# Designing a minibinder against a bacterial transporter

Our target is a bacterial transporter, or possibly one domain of it.

Target sequence: MADDIASDGNEDELEVTVNINTADAETLASVLDGVGLSRAHAIVTYREDHGLFYSAEELSAVRGVGITTVQKNVSKIVTE

Starting minibinder: LLERIKEFRPRMTREIKRFFERKIVTPEEKEFGENQMQRFFRLQEIQVIRLLEELEEADEEEQEELVELFKRLPERNMNRMLERIDREVERLNQ

Co-folded model of the target and the binder:
């Protein structure tokens, strides 16, 4: 018997992603490689001070988050 | 390296203005586009600073990787900004 899974109401996306505009610091630190809790708090502070991120690349504007860190995580990042 | 980064700003501004002249019609659309352009250039300036900081601590192989990223990032950022402007212009016309 083949597994007939309806894709409409039961999609299972296995790659862990994080919404950088809504996630708390603990979630950001757990998902983003190379981002510890201290830098994750800086991400939250940045968006509170400067407004929500337009893109993953804007994370590199956060002190302590480098361009290479953003690039290796870019597939895990959503903004909405 | 820093002087090369600053040379990209005038060229990118001209390309963005050409896009605006082609796509943006109303005052609302123009205001949104100009705000996005200002935010884009502010991001570029900050990213230059982060790149320079990473270069100072990078080994030789890491420096080569960073240079290649630097060559691609400004155009990628510009394209993503332009895509957001296109979507907002479409939304405003609904």
């Amino acid at each position: 018997m083949a597994d007939d899974i309806a894709s409409d109401g039961n999609e299972d996306e296995l790659e862990v992603t994080v919404n950088i505009n809504t996630a708390d610091a603990e979630t950001l630190a757990s998902v983003l490689d190379g981002v510890g809790l201290s830098r994750a708090h800086a991400i939250v502070t940045y968006r509170e001070d400067h407004g929500l991120f337009y893109s993953a690349e804007e994370l590199s504007a956060v002190r302590g988050v480098g361009i290479t860190t953003v690039q290796k995580n870019v597939s895990k990042i959503v903004t909405e | 390296l820093l002087e090369r980064i600053k040379e990209f700003r005038p060229r990118m501004t001209r390309e963005i203005k050409r896009f605006f002249e082609r796509k943006i019609v109303t005052p609302e659309e123009k205001e949104f586009g100009e705000n996005q352009m200002q935010r884009f250039f502010r991001l570029q300036e900050i990213q230059v600073i982060r790149l320079l900081e990473e270069l100072e601590e990078a080994d030789e192989e890491e420096q080569e990787e960073l240079v290649e990223l630097f060559k691609r990032l400004p155009e990628r950022n510009m394209n993503r900004m332009l895509e957001r402007i296109d979507r907002e212009v479409e939304r405003l016309n609904q």

Every structure and binding effect here, however plausible, is a prediction rather than a measurement.

## Trial 1: R50M

We begin in the binder's second helix with R50M, trading a positive charge for a hydrophobic side chain. The starting design has no reliable placement on the target, so we cannot say what R50 touches. Computed binding goes down. The mutant's placement is uncertain too, and the starting design remains our parent.

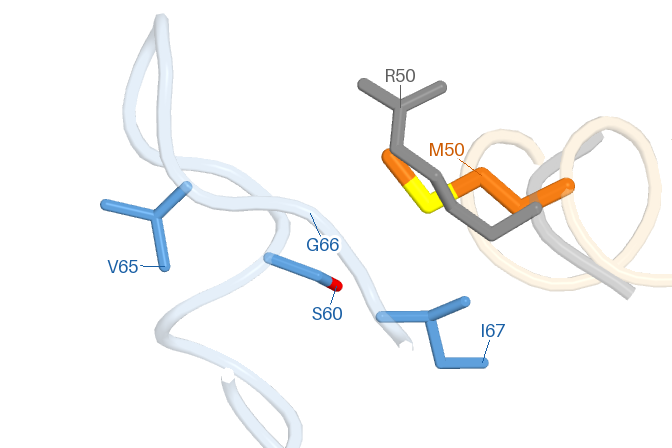
R50M near target S60, V65, G66 and I67, with the old binder laid onto the new pose, the old side chain in gray, the new in orange and target residues in blue. In every panel, a dashed line is a polar contact in that particular model; a bond that most other predictions lack is treated as absent in the text.

## Trial 2: L51M

Next door, L51M replaces a branched hydrophobic residue, its contacts unknown, with a more flexible one. Predicted binding is essentially unchanged. We still have no trustworthy pose, and we keep the leucine.

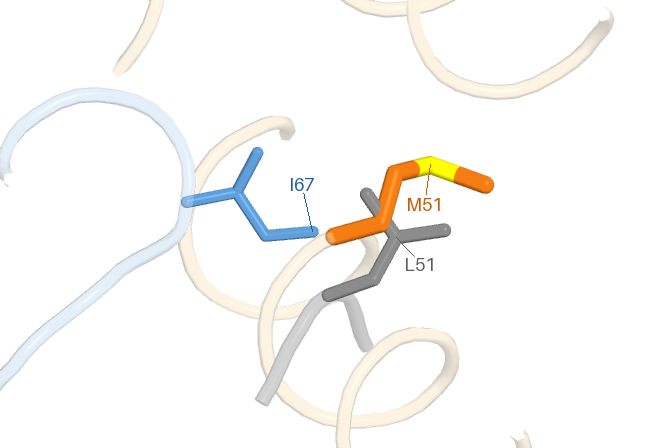
L51M beside target I67.

## Trial 3: Q36W, R39S, E54T

Now we change helix 2 with Q36W, R39S and E54T together, again without knowing the original contacts. The mutant underperforms in silico. It adds an aromatic ring and removes charges, but with the pose unresolved we cannot single out a cause. The parent stays.

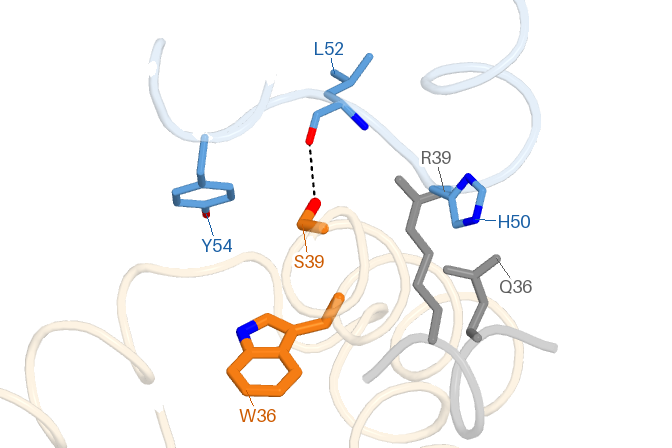
Q36W and R39S near target H50, L52 and Y54, with the old binder laid onto the new pose.

## Trial 4: N77D

Over in the binder's third helix, N77D turns an amide with no known partner into an acid. The result is a predicted loss, so N77 stays. The target is acidic overall and might repel the added charge, though we have no dependable pose to check this against.

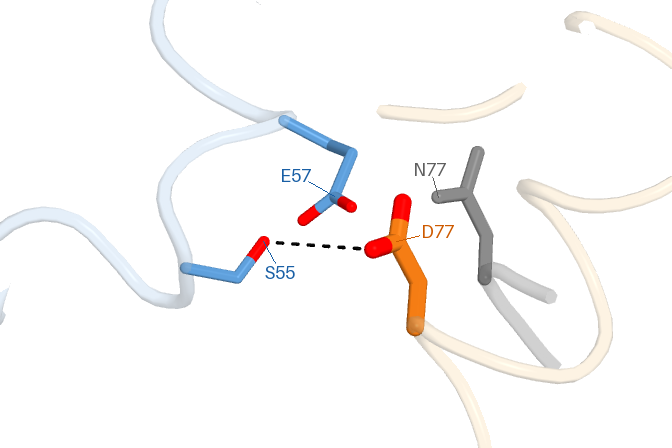
N77D near target S55 and E57.

## Trial 5: L73D

One turn earlier, L73D puts an acid in place of a leucine whose contacts are also undefined. This design is predicted to bind more weakly, and we set it aside. Its placement remains unclear, but losing hydrophobic surface or adding negative charge could be responsible.

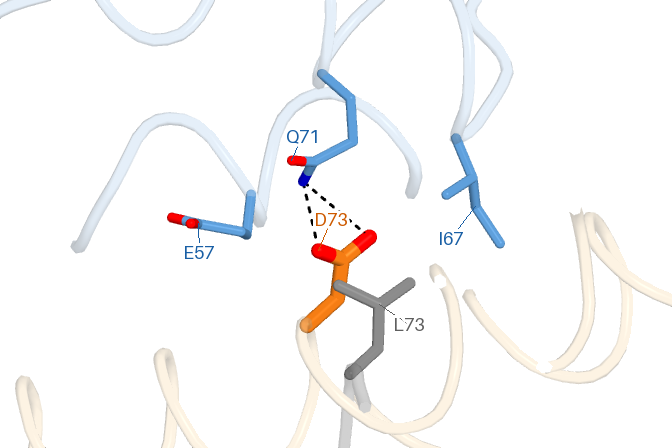
L73D near target E57, I67 and Q71.

## Trial 6: Q44H

Back in helix 2, Q44H swaps an amide, with no contacts we can assign, for an imidazole ring. Computed binding goes up, and this becomes our parent. We can now read an interface, yet H44 makes no consistent contact with the target. Its effect may be indirect; the contacts do not explain it.

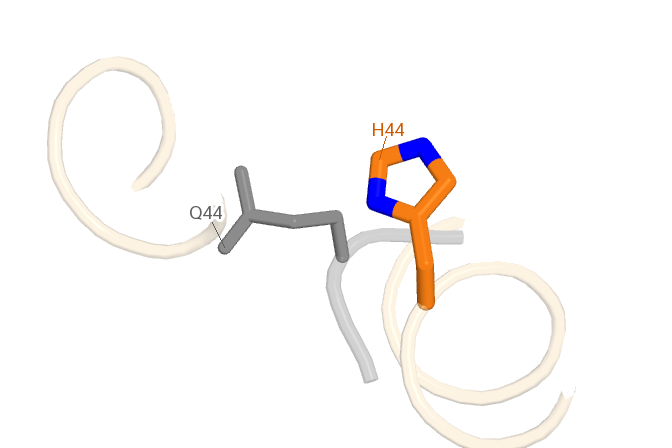
Q44H, with no target residue close enough to be drawn.

## Trial 7: N77L

In this parent, N77 of helix 3 only grazes target E57. We make it hydrophobic with N77L. The predicted loss is large, and the binder no longer settles into a reliable pose. So faint a contact hardly accounts for that, although the site may prefer a neutral polar group. We keep N77.

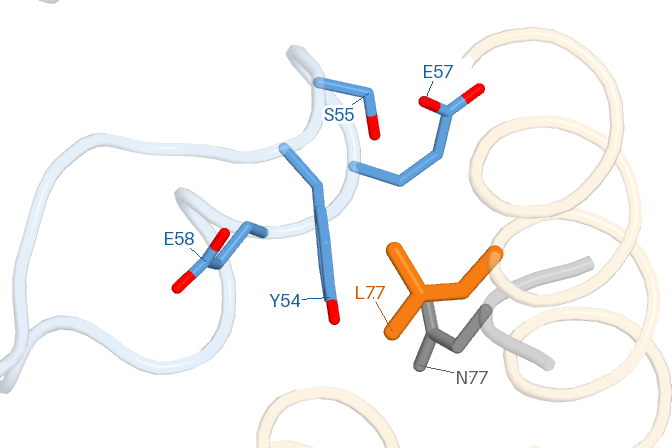
N77L near target Y54, S55, E57 and E58.

## Trial 8: L73F

Binder L73 rests against target E57, and L73F gives it an aromatic ring. The mutation is predicted to boost binding greatly, so we carry it forward.

F73 lies against both E57 and I67 of the target. Elsewhere, binder Q36 gains a backbone hydrogen bond to target Y54, binder L43 meets the same tyrosine, and binder R39 bonds to the backbone of target G51. Binder R80 gives up its salt bridge with target E57. The ring probably fills a nonpolar patch and helps seat the whole binder, which would also fit aspartate's poor showing here.

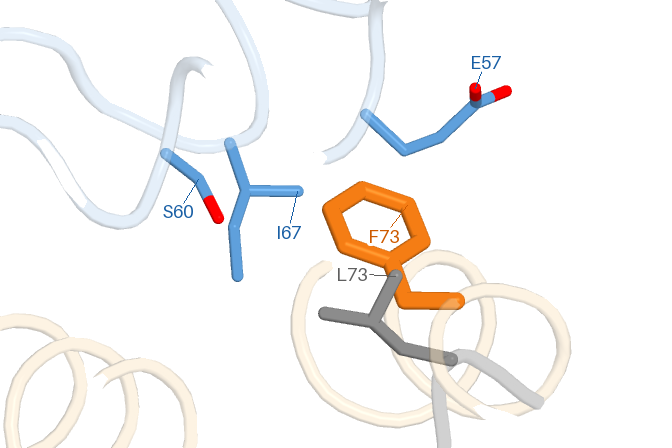
L73F with target E57, S60 and I67.

## Trial 9: N77L

With F73 in place, binder N77 hydrogen-bonds to target S55, and we try N77L in this setting. Computed binding goes down sharply, so the parent stands.

Leucine sits against target E57 and E58 but cannot make the hydrogen bond. Binder F73 and R80 pick up some packing, while Q36 and L43 lose contacts with target Y54, and Q47 with target A61. A neutral amide seems to suit this polar, acidic spot better than either a hydrocarbon or another acid.

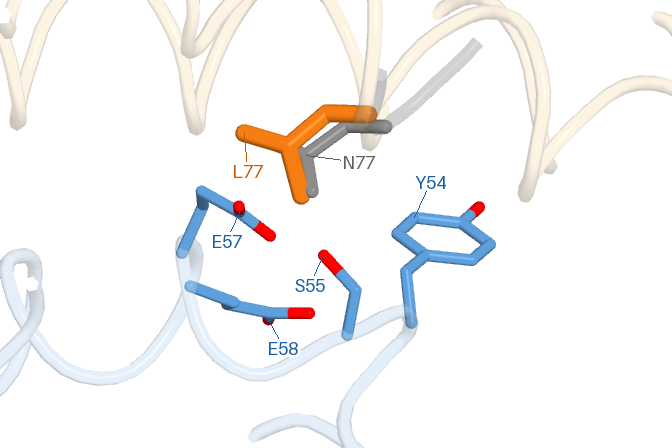
N77L among target Y54, S55, E57 and E58.

## Trial 10: Q36L, F40M, L43Q

Here we rework the face of helix 2 with Q36L, F40M and L43Q. In the parent, Q36 hydrogen-bonds to target Y54, F40 brushes it, and L43 lies against it and target E58. The mutant is predicted to bind far more weakly, and we drop it.

L36 merely touches the tyrosine, M40 packs against it with a backbone hydrogen bond, and Q43 contacts target Y46 and E58. Farther off, binder E53 loses its salt bridge to target R63, and binder R84 its bond to the backbone of target L52. A rearranged grip around the tyrosine may be the cause, but we cannot apportion blame.

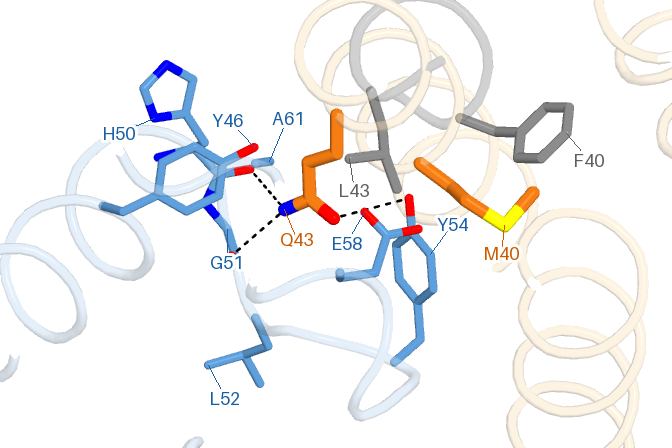
F40M and L43Q with target Y46, H50, G51, L52, Y54, E58 and A61.

## Trial 11: I46T, L69I, R76G

This trial combines I46T in helix 2 with L69I and R76G in helix 3. I46 touches target A61, L69 meets target I67 and Q71, and R76 forms a salt bridge with target E57. We see a large predicted loss, and keep the parent.

T46 and I69 retain the same partners, but G76 has no lasting contact. Binder R39 also loses bonds to the backbone of target H50 and G51, and binder L43 leaves target Y54. The missing salt bridge and glycine's tendency to loosen helices are plausible causes, though neither is isolated.

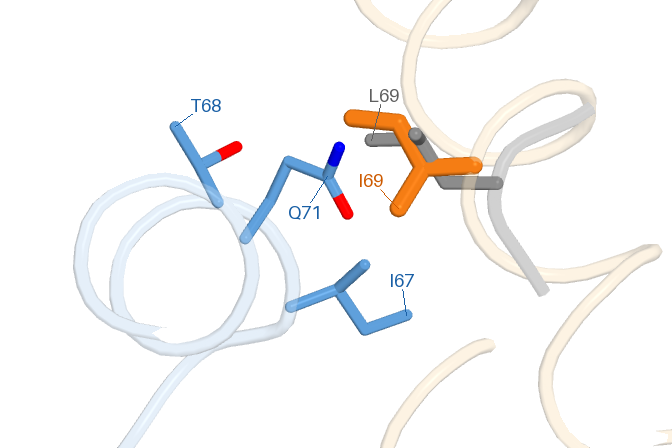
L69I beside target I67, T68 and Q71.

## Trial 12: R42N, Q47Y, R84I

Next come R42N and Q47Y in helix 2, with R84I in helix 3. R42 just reaches target H50. Q47 hydrogen-bonds to target S60 and the E57 backbone, and touches A61. R84 bonds to the backbone of target L52 and F53 while lying against Y54. This design underperforms badly in silico and is discarded.

N42 makes no stable contact, while Y47 and I84 only pack, against target S60 and Y54 respectively. Binder R50 gains a bond to the target's S60 backbone but leaves A61, and binder F70 and F73 come off target I67. The lost hydrogen bonds and hydrophobic packing could both contribute.

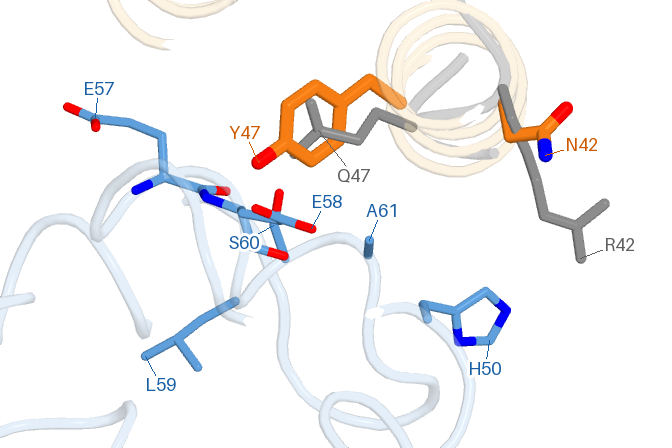
R42N and Q47Y with target H50, E57, E58, L59, S60 and A61.

## Trial 13: Q47M

Now we change that glutamine alone, with Q47M, at its contacts with target E57, S60 and A61. The mutation is predicted to diminish binding greatly, so the parent stays. Methionine keeps only the packing against A61. In this parent, it seems, that cannot replace the amide's hydrogen bonds.

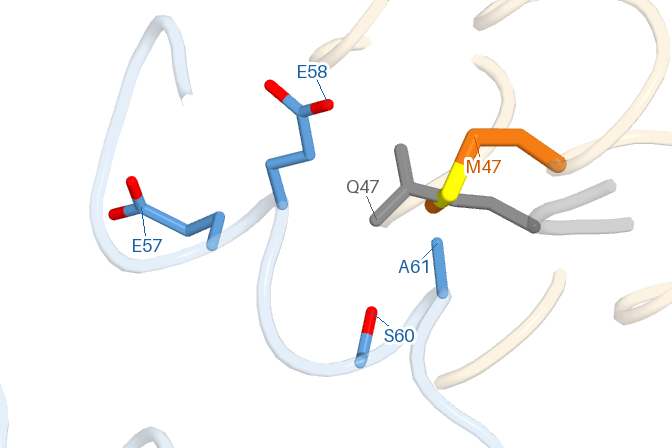
Q47M near target E57, E58, S60 and A61.

## Trial 14: R39G

R39, in binder helix 2, hydrogen-bonds to the backbone of target H50, G51 and L52, leans on Y54 and forms a salt bridge with E58. R39G removes its side chain. Computed binding goes down steeply, and the pose becomes unreliable. We have probably removed an anchor, and glycine may weaken the helix too. R39 stays.

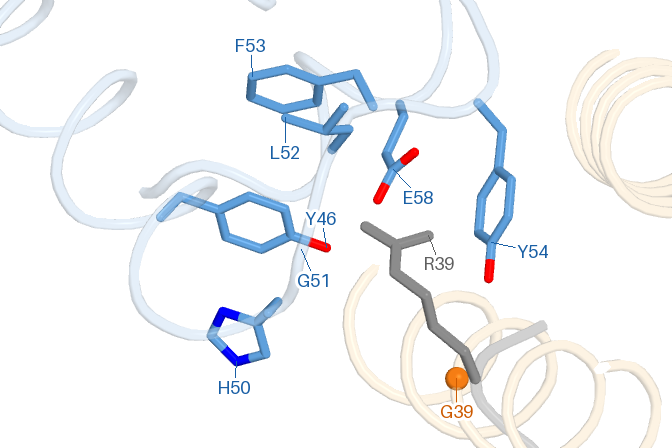
R39G with target Y46, H50, G51, L52, F53, Y54 and E58.

## Trial 15: L43R, Q47M, L69I

We now combine L43R, Q47M and L69I. In the parent, binder L43 contacts target Y54 and E58, Q47 bonds to target E57 and S60 beside A61, and L69 touches target I67 and Q71. The combination outperforms the parent in silico and takes its place.

R43 hydrogen-bonds to the backbone of target H50 and L52, packs against H50, Y54 and E58, and forms a salt bridge with E58. It appears to take over from binder R39, which releases target G51, L52 and Y54. M47 lies against target E58 and A61, and I69 keeps the leucine's partners. Binder F40 now rests on target Y54, and F73 extends to target S60 and V70.

Remember that Q47M alone gives a large predicted loss, so its companions more than compensate. R43's network is the tempting explanation, but we cannot separate it from L69I.

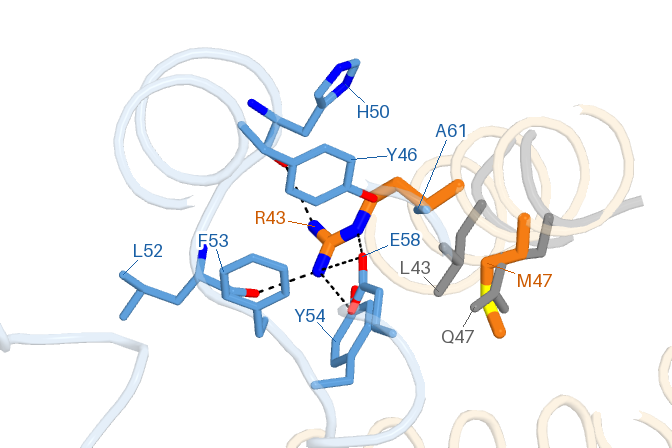
L43R and Q47M with target Y46, H50, L52, F53, Y54, E58 and A61.

## Trial 16: R80K

In helix 3, R80 lies against target Y54 and S55 and hydrogen-bonds to T79. R80K keeps its charge. Computed binding holds about level, and we retain arginine. Lysine preserves the packing without the hydrogen bond, suggesting that this bond adds little.

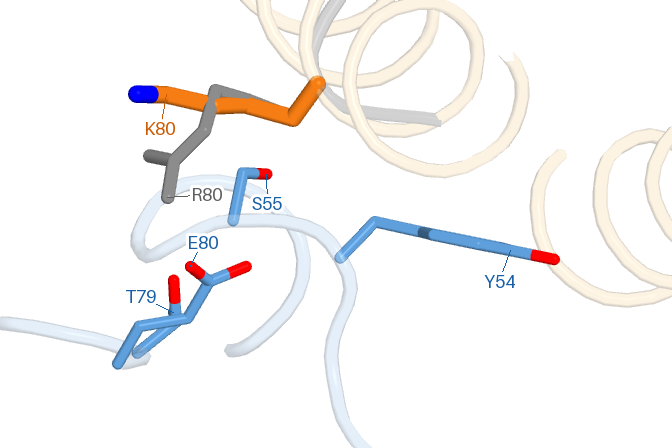
R80K near target Y54, S55, T79 and E80.

## Trial 17: M47R

Binder M47 sits against target E58 and A61, and M47R makes it positive. The design is predicted to bind much more weakly, so we keep methionine.

R47 retains both contacts and hydrogen-bonds to target S60, while binder R80 gains a bond to the target's Y54 backbone. However, binder Q36 loses its backbone bond to Y54, R43 its packing against target E58, and L51 its contact with target I67. Perhaps another arginine crowds R43 and shifts the helix.

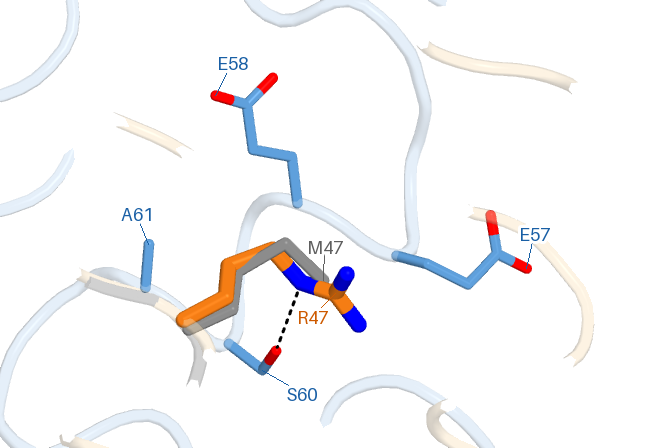
M47R near target E57, E58, S60 and A61.

## What this target wants

Our best design comes from trial 15 and carries L43R, Q44H, Q47M, L69I and L73F. It has a confident modelled interface and is predicted to bind far more tightly than the start.

Final sequence: LLERIKEFRPRMTREIKRFFERKIVTPEEKEFGENQMQRFFRRHEIMVIRLLEELEEADEEEQEELVEIFKRFPERNMNRMLERIDREVERLNQ

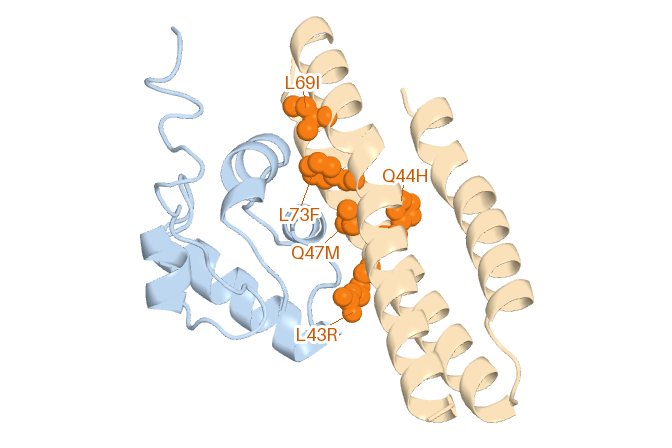
The final complex, with the target in pale blue, the binder in pale orange and side chains that differ from the start as orange spheres.

The predictions favor binder helices 2 and 3 gripping two patches. Around target Y54, binder Q36 supplies hydrogen bonds while F40, R80, M81 and R84 supply packing, with lysine tolerated at 80. Arginines at binder 43 and 84 reach the target's loop backbone, and R43 also pairs with target E58. Around target I67, the predictions favor hydrophobic side chains: binder L51, I69, F70 and especially the aromatic F73.

Between these patches, binder 77 appears to need a neutral amide for target S55, while I46 and M47 cover target A61. Methionine at 47 is favored only in company with R43 and I69. Further modelled salt bridges join binder R76 to target E57, binder E53 to target R63, and binder R87 to target E80. Binder H44 is favored without any steady contact.

The predictions argue against acids at binder 73 and 77, leucine at 77, arginine at 47 beside R43, and glycine in place of an anchoring arginine. Above all, they favor new contacts that leave the hold on both patches intact.